The target was bacterial phosphoribosylglycinamide formyltransferase, or possibly one domain of it. Its site was a mostly helical surface where lysine and arginine side chains sat among hydrophobic patches and a few acidic groups.

Target sequence: MNIRNEIKAYIVREGFTMSELVEKLTEQYGWSPSVPNLSDKLRRESLRYKEAVELADALGYDLVWQKRR

Starting minibinder, 88 residues: MSERERVFEQVVEMIREDNPGASEGEIRRAARIGVDAFYSEGADSGDVMFDVTELVADNPSLLSDPEAARRLFEASAAELARLREAAR

Predicted structure:
Amino acid sequence: MNIRNEIKAYIVREGFTMSELVEKLTEQYGWSPSVPNLSDKLRRESLRYKEAVELADALGYDLVWQKRR
Amino acid sequence: MSERERVFEQVVEMIREDNPGASEGEIRRAARIGVDAFYSEGADSGDVMFDVTELVADNPSLLSDPEAARRLFEASAAELARLREAAR
Repeated sequence: MNIRNEIKAYIVREGFTMSELVEKLTEQYGWSPSVPNLSDKLRRESLRYKEAVELADALGYDLVWQKRR
Repeated sequence: MSERERVFEQVVEMIREDNPGASEGEIRRAARIGVDAFYSEGADSGDVMFDVTELVADNPSLLSDPEAARRLFEASAAELARLREAAR
């Protein structure tokens, strides 16, 4: 599974350009204002758990732990 | 330097980093084709940087096959435009 492609699909589905998402993450969580930096995080799969939560929050999602059965 | 030129040079740098064995001519050729294709569909500069570099990373043979690069970049740019219109 390609995590980068999955995350990009959510970004597109929610109507964000990459530039708009970076701007929101910078303003709300202090992320780098650099699209190449976001691209590198997604391409290299180097997101920390906190960053994944913040990214999901910016897109309007919750990251949840769902216990199997 | 215009935003388009800045984005083109950024894409070149990103492809070069991912493909250290590729010639500068191959990298710039693929970047030109991809950047032009995505901007022709009205893509945001952030999406241009992300999608062109992703397609080359997933399909390194595009660096040596400009006809395949043209086909894939143009199809991908059109698909992104459709998806973004549908999300409005």

All structures and binding changes here were predicted by computation, and none was confirmed by measurement. Each candidate was made from, and compared with, the best design so far, which I call the baseline. Replacements were always in the binder, and target residues are labelled as such.

## Candidate 1: A57D

Ala57, in helix 3, had no steady contact with the target. Taken alone, A57D was predicted to bind about as tightly as the baseline. Asp57 formed a salt bridge with target Arg43, which binder Thr53 also engaged, but the extra contacts brought no evident benefit and Ala57 stayed.

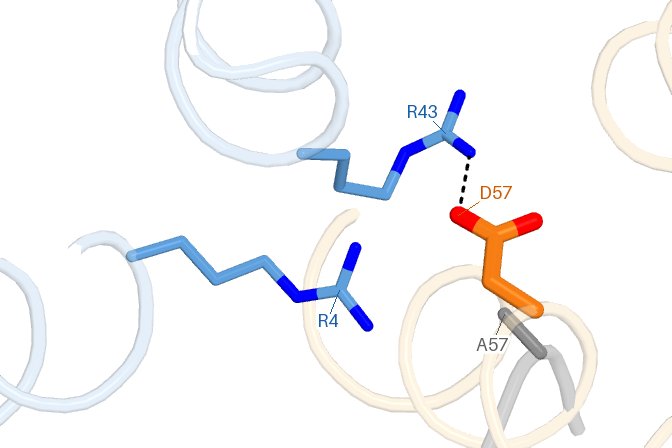
A57D near target Arg4 and Arg43, with the old side chain gray, the new one orange and target residues blue. Throughout, dashed lines are the polar contacts of just the one model drawn; some don't hold up in repeat predictions, and the text doesn't count them.

## Candidate 2: E13A

Glu13, in helix 1, also lacked a lasting target contact. The E13A variant was expected to show binding on par with the baseline, and was not kept. Alanine found no partner either, suggesting that this position mattered little to the interface.

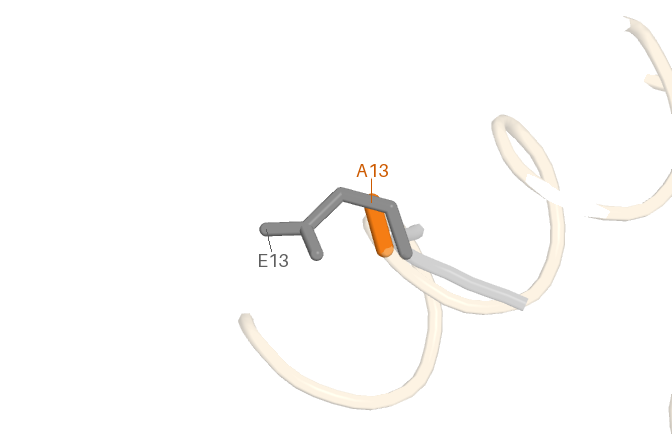
E13A, with no target residue close enough to draw.

## Candidate 3: F50K/R84V

Phe50, in helix 3, nestled among target Arg4, Lys8, Met18, Ser39 and Leu42. Arg84, in helix 5, lay against target Val12 and Thr17 and hydrogen-bonded to the target's Phe16 backbone. My read on the F50K/R84V prediction: probably a large loss in affinity. No reliable binding arrangement emerged. I suspected the exchange of an aromatic ring for a positive charge in a greasy pocket with a basic rim, although F50K was never tried separately.

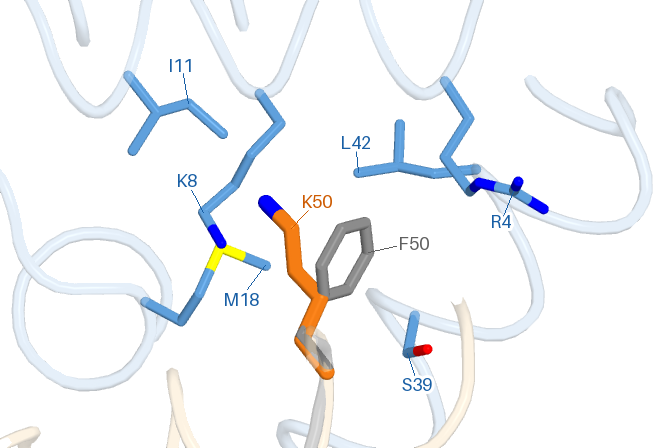
F50K laid onto the earlier design's pose, with target Arg4, Lys8, Ile11, Met18, Ser39 and Leu42.

## Candidate 4: D51P

Asp51, in helix 3, formed a salt bridge with target Lys8. On its own, D51P was predicted to bind far less tightly than the baseline, and the binder could not be placed with confidence. Proline removed the charge and, lacking a backbone NH, probably also disturbed the helix right beside Phe50.

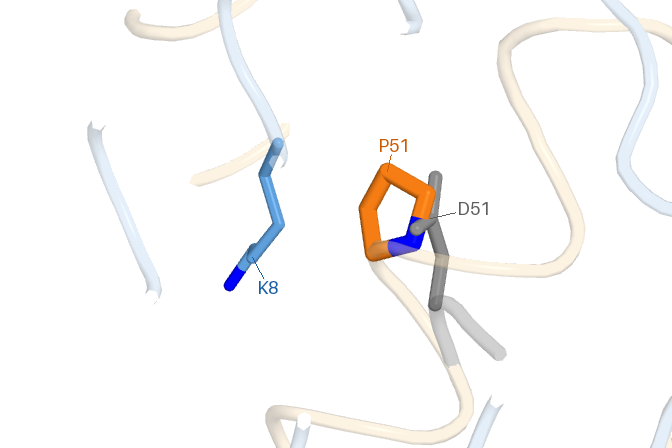
D51P with target Lys8.

## Candidate 5: D47E/L80K

Asp47, in helix 3, also paired with target Lys8, while Leu80, in helix 5, grazed target Val12. The D47E/L80K variant was expected to show much weaker binding than the baseline. Its position on the target was uncertain. Glutamate may have been too long, or lysine may have upset hydrophobic packing around helix 5.

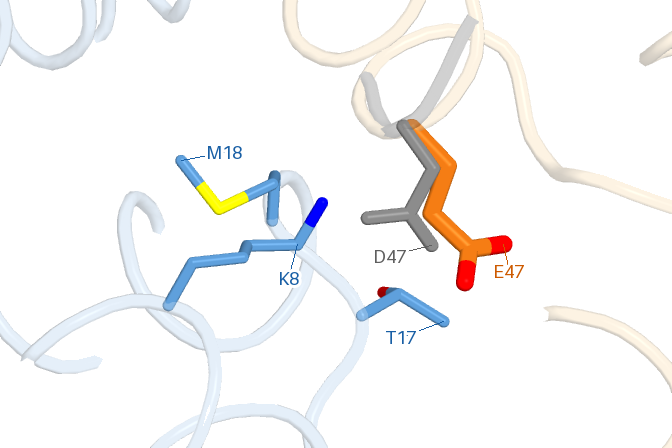
D47E laid onto the earlier design's pose, with target Lys8, Thr17 and Met18.

## Candidate 6: R84K

This replacement kept the positive charge of Arg84, which touched target Val12, Phe16 and Thr17. The prediction for R84K suggested no real difference in affinity, so the baseline stood. Lysine held the hydrogen bond to the target's Phe16 backbone but lost the packing, while binder Asp47 settled against target Thr17. The guanidinium group was apparently dispensable.

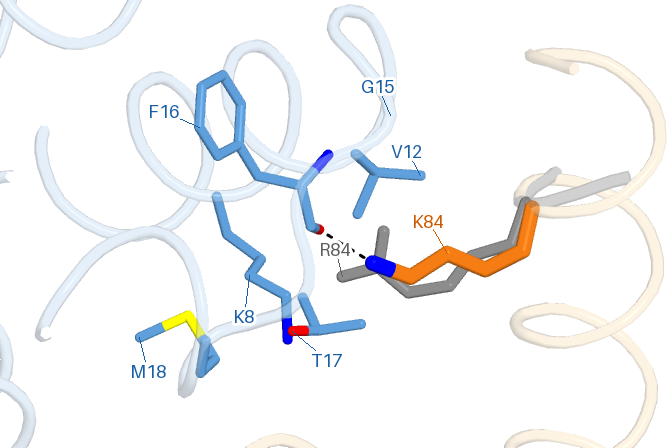
R84K with target Lys8, Val12, Gly15, Phe16, Thr17 and Met18.

## Candidate 7: L83A

Leu83, in helix 5, only brushed target Val12. Taken alone, L83A was modelled as binding about as tightly as the baseline, and was not carried forward. Alanine still skimmed that valine, and binder Thr53 gained packing against target Arg43. The leucine's bulk seemed to contribute little at this stage.

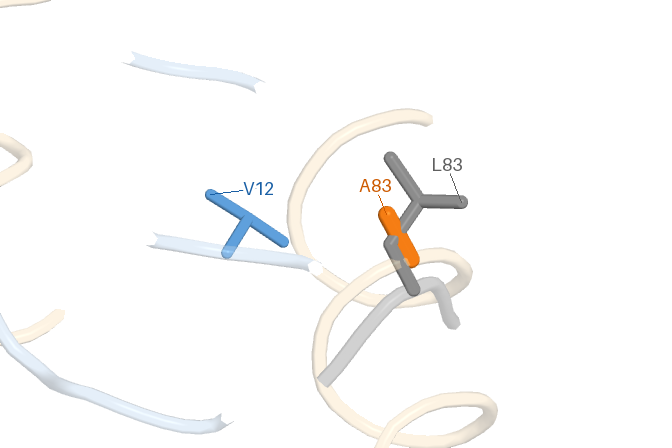
L83A with target Val12.

## Candidate 8: M14E/D47T

Met14, in helix 1, rested on target Pro36, and Asp47 bridged to target Lys8. The M14E/D47T variant was expected to bind far more weakly than the baseline. It gave no trustworthy complex. Putting a charge at a hydrophobic contact and removing a salt bridge could each have hurt, and the pair did not distinguish them.

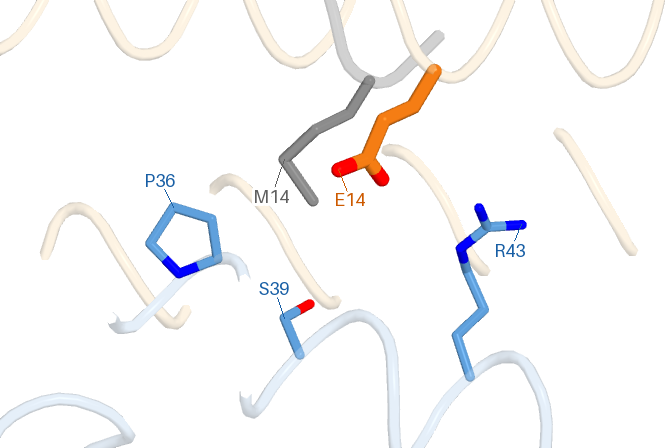
M14E with target Pro36, Ser39 and Arg43.

## Candidate 9: D18A

Asp18, in helix 1, made a salt bridge with target Arg43. My read on the D18A prediction: probably a gain in affinity, and it became the baseline. Ala18 packed against the same arginine. A salt bridge does not always repay the cost of stripping water from its charges, and alanine favors helices, so either effect may have helped.

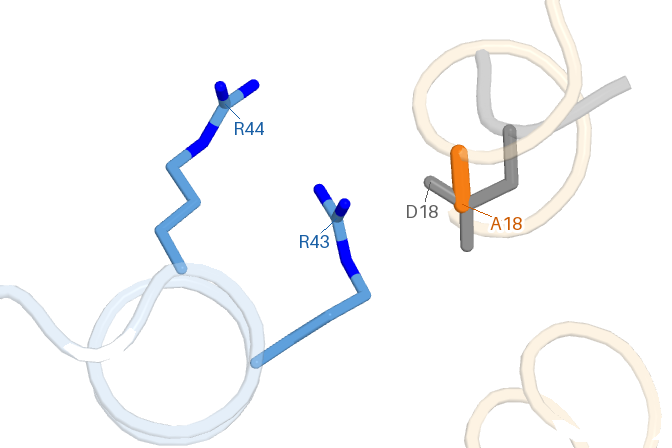
D18A with target Arg43 and Arg44.

## Candidate 10: M14R

In the new baseline, Met14 still lay against target Pro36. Taken alone, M14R was predicted to bind far less tightly. Arg14 hydrogen-bonded to target Ser39 and paired with target Asp40, but sat near the like charge of target Arg43. Neither it nor binder Gln10 retained packing on target Pro36. In this background, the costs apparently outweighed the new polar contacts.

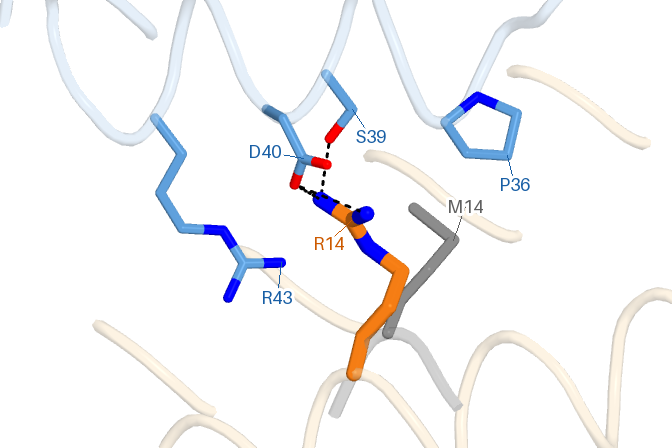
M14R with target Pro36, Ser39, Asp40 and Arg43.

## Candidate 11: M49F

Met49, in helix 3, covered target Val35 and Pro36. The M49F variant was expected to show weaker binding than the baseline. Phe49 touched target Pro36 and Ser39, while binder Gln10 and Met14 both lost their hold on that proline. The rigid ring may have crowded a spot that flexible methionine could share.

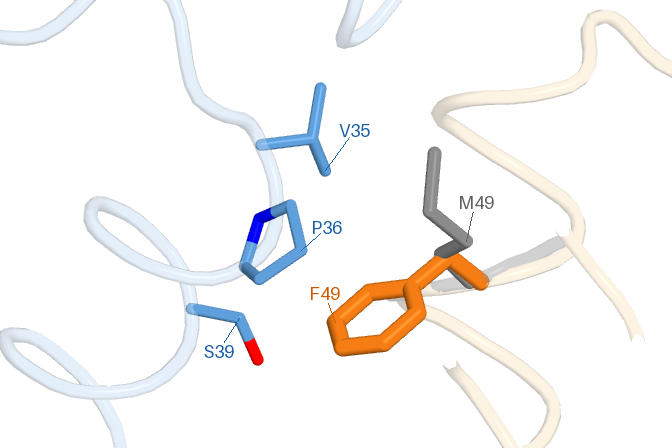
M49F with target Val35, Pro36 and Ser39.

## Candidate 12: D44Q/T53E

Asp44, in a loop, leaned on target Thr17 and hydrogen-bonded to target Ser19. Thr53, in helix 3, was hydrogen-bonded to target Arg4 at this point. The prediction for D44Q/T53E pointed to a large loss in affinity, with no dependable docking geometry. Either longer side chain may have overshot a short polar contact.

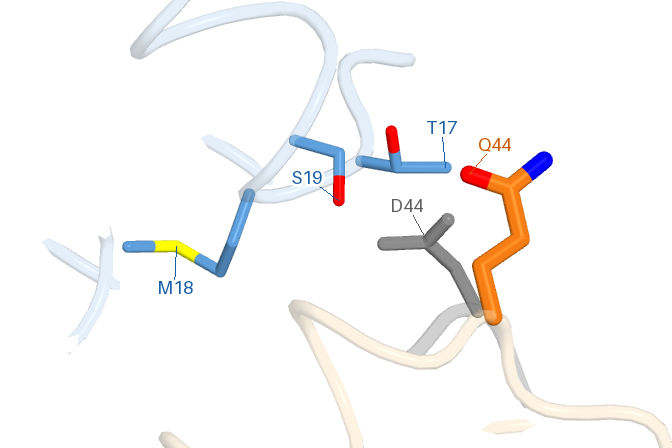
D44Q laid onto the earlier design's pose, with target Thr17, Met18 and Ser19.

## Candidate 13: M14R/E54T

Met14 sat on target Pro36, and Glu54, in helix 3, lay along target Arg4. Taken together, M14R/E54T was predicted to bind more tightly than the baseline, and both replacements joined D18A.

Thr54 kept the contact with target Arg4. Arg14 paired with target Asp40 and now packed against target Arg43 despite their like charges. Binder Glu17 gained a salt bridge to target Arg44, and Phe50 added packing on target Arg43 and a backbone hydrogen bond to target Ser39. Binder Gln10, Gly46 and Asp47 gave up contacts with target Pro36, Ser19 and Met18, respectively.

Since M14R alone had fared badly on the same baseline, E54T made the difference in its presence, perhaps because a shorter side chain let the interface resettle. What E54T would do alone remained unknown.

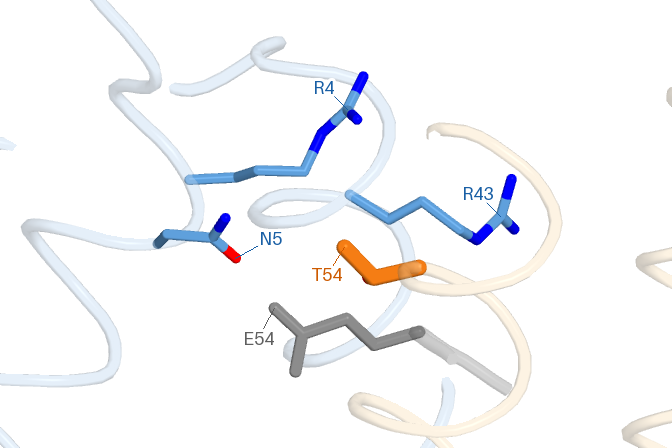
E54T with target Arg4, Asn5 and Arg43.

## Candidate 14: R14E

This replacement reversed the charge of Arg14, which engaged target Asp40 and Arg43. The R14E variant was expected to show much weaker binding than the baseline. Glu14 hardly reached target Arg43, and the hydrogen bonds from binder Phe50 and Thr53 to target Ser39 and Arg43 disappeared. Losing the salt bridge and bringing an acid near target Asp40 was the likely cause.

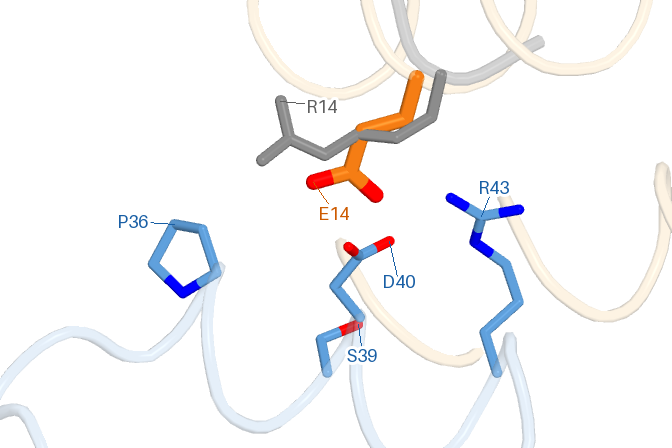
R14E with target Pro36, Ser39, Asp40 and Arg43.

## Candidate 15: A87L

Ala87, in helix 5, made only glancing contact with target Val12, Arg13 and Gly15. My read on the A87L prediction: probably a loss in affinity. Leucine packed against target Arg13, and binder Asp44 and Arg84 gained contacts with target Ser19 and Thr17, respectively. These contacts did not explain the result.

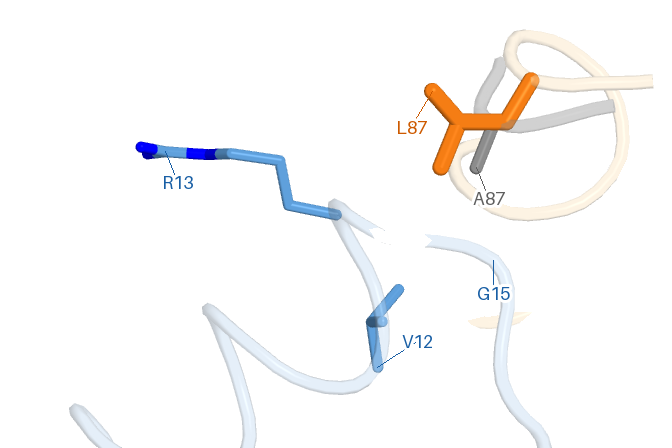
A87L with target Val12, Arg13 and Gly15.

## Candidate 16: G46V/A87H

Gly46, in helix 3, lightly touched target Met18 and Val35, while Ala87 skirted target Val12, Arg13 and Gly15. As a pair, G46V/A87H was computed to bind far less tightly than the baseline. No convincing bound arrangement was found. Both positions gained bulk, and valine may have lacked room where glycine allowed a close approach, but histidine could also have been responsible.

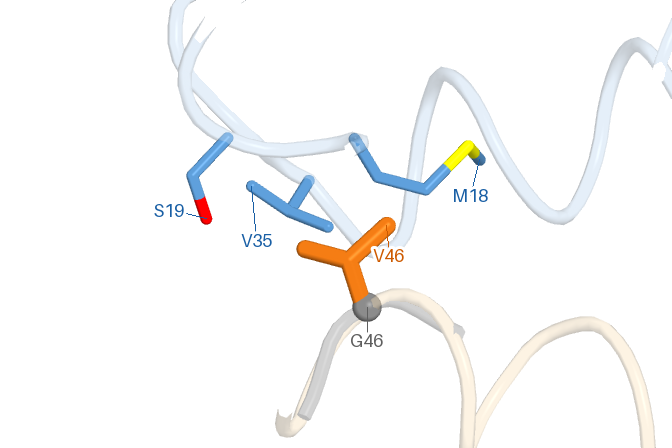
G46V laid onto the earlier design's pose, with target Met18, Ser19 and Val35.

## Candidate 17: R84T

Arg84 still touched target Val12 and hydrogen-bonded to the target's Phe16 backbone. The R84T variant was expected to show stronger binding, and became the baseline. Thr84 only grazed target Val12, but binder Asp44 gained a hydrogen bond to the target's Ser19 backbone, and Asp47 packed against target Met18 and bonded to its backbone. Given that lysine had changed little earlier, a short, neutral side chain may have let this region sit closer to the basic surface.

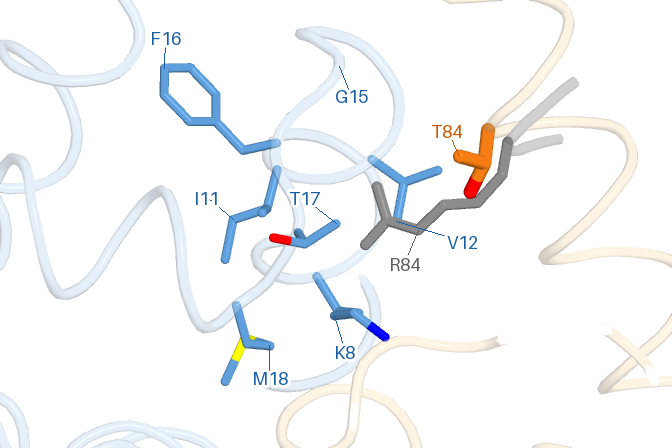
R84T with target Lys8, Ile11, Val12, Gly15, Phe16, Thr17 and Met18.

## Candidate 18: E17R

Glu17, in helix 1, formed a salt bridge with target Arg44. For E17R, the prediction was a probable loss in affinity, so glutamate stayed. Arg17 placed a positive charge beside target Arg44, presumably turning attraction into repulsion.

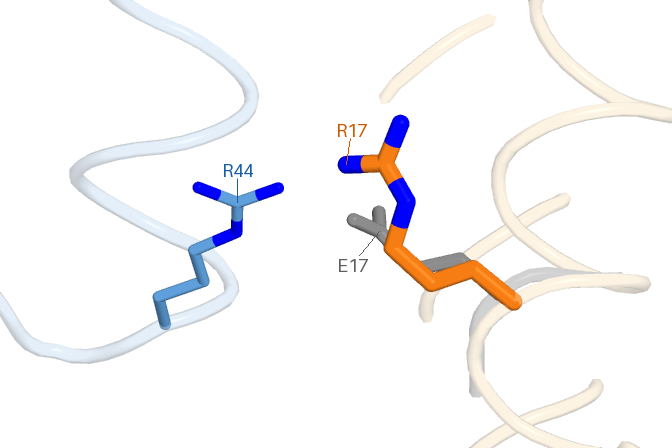
E17R with target Arg44.

## The final design and the target's preferences

The best design was candidate 17, carrying M14R/D18A/E54T/R84T. It was predicted to bind far better than the starting design, with a confidently modelled interface.

Final sequence: MSERERVFEQVVERIREANPGASEGEIRRAARIGVDAFYSEGADSGDVMFDVTTLVADNPSLLSDPEAARRLFEASAAELARLTEAAR

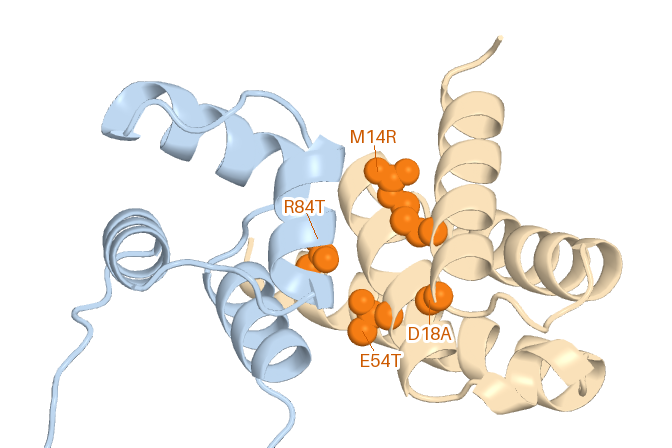
The final complex, with the target pale blue, the binder pale orange and side chains that differ from the start as orange spheres.

The predictions favored an interface built on helix 3, with aromatic Phe50 reaching toward target Leu42 and flexible Met49 on target Pro36. Short acids surrounded this center: Asp47 and Asp51 met target Lys8, Asp58 met target Arg4, and Asp44 hydrogen-bonded to target Ser19. Support for Phe50, Asp44 and Asp47 came only from contacts and paired replacements.

In helix 1, the predictions favored Glu17 opposite target Arg44, alanine at 18, and Arg14 opposite target Asp40, though only alongside Thr54. In helix 5, Leu80 and Leu83 ended up against target Val12, and small, neutral residues were preferred at 84 and 87.

They argued against proline at 51, phenylalanine at 49, an acid at 14, arginine at 17 and added bulk at 87 or, less certainly, 46. Extra contacts alone were a poor guide, since several candidates gained them with no rise in predicted affinity.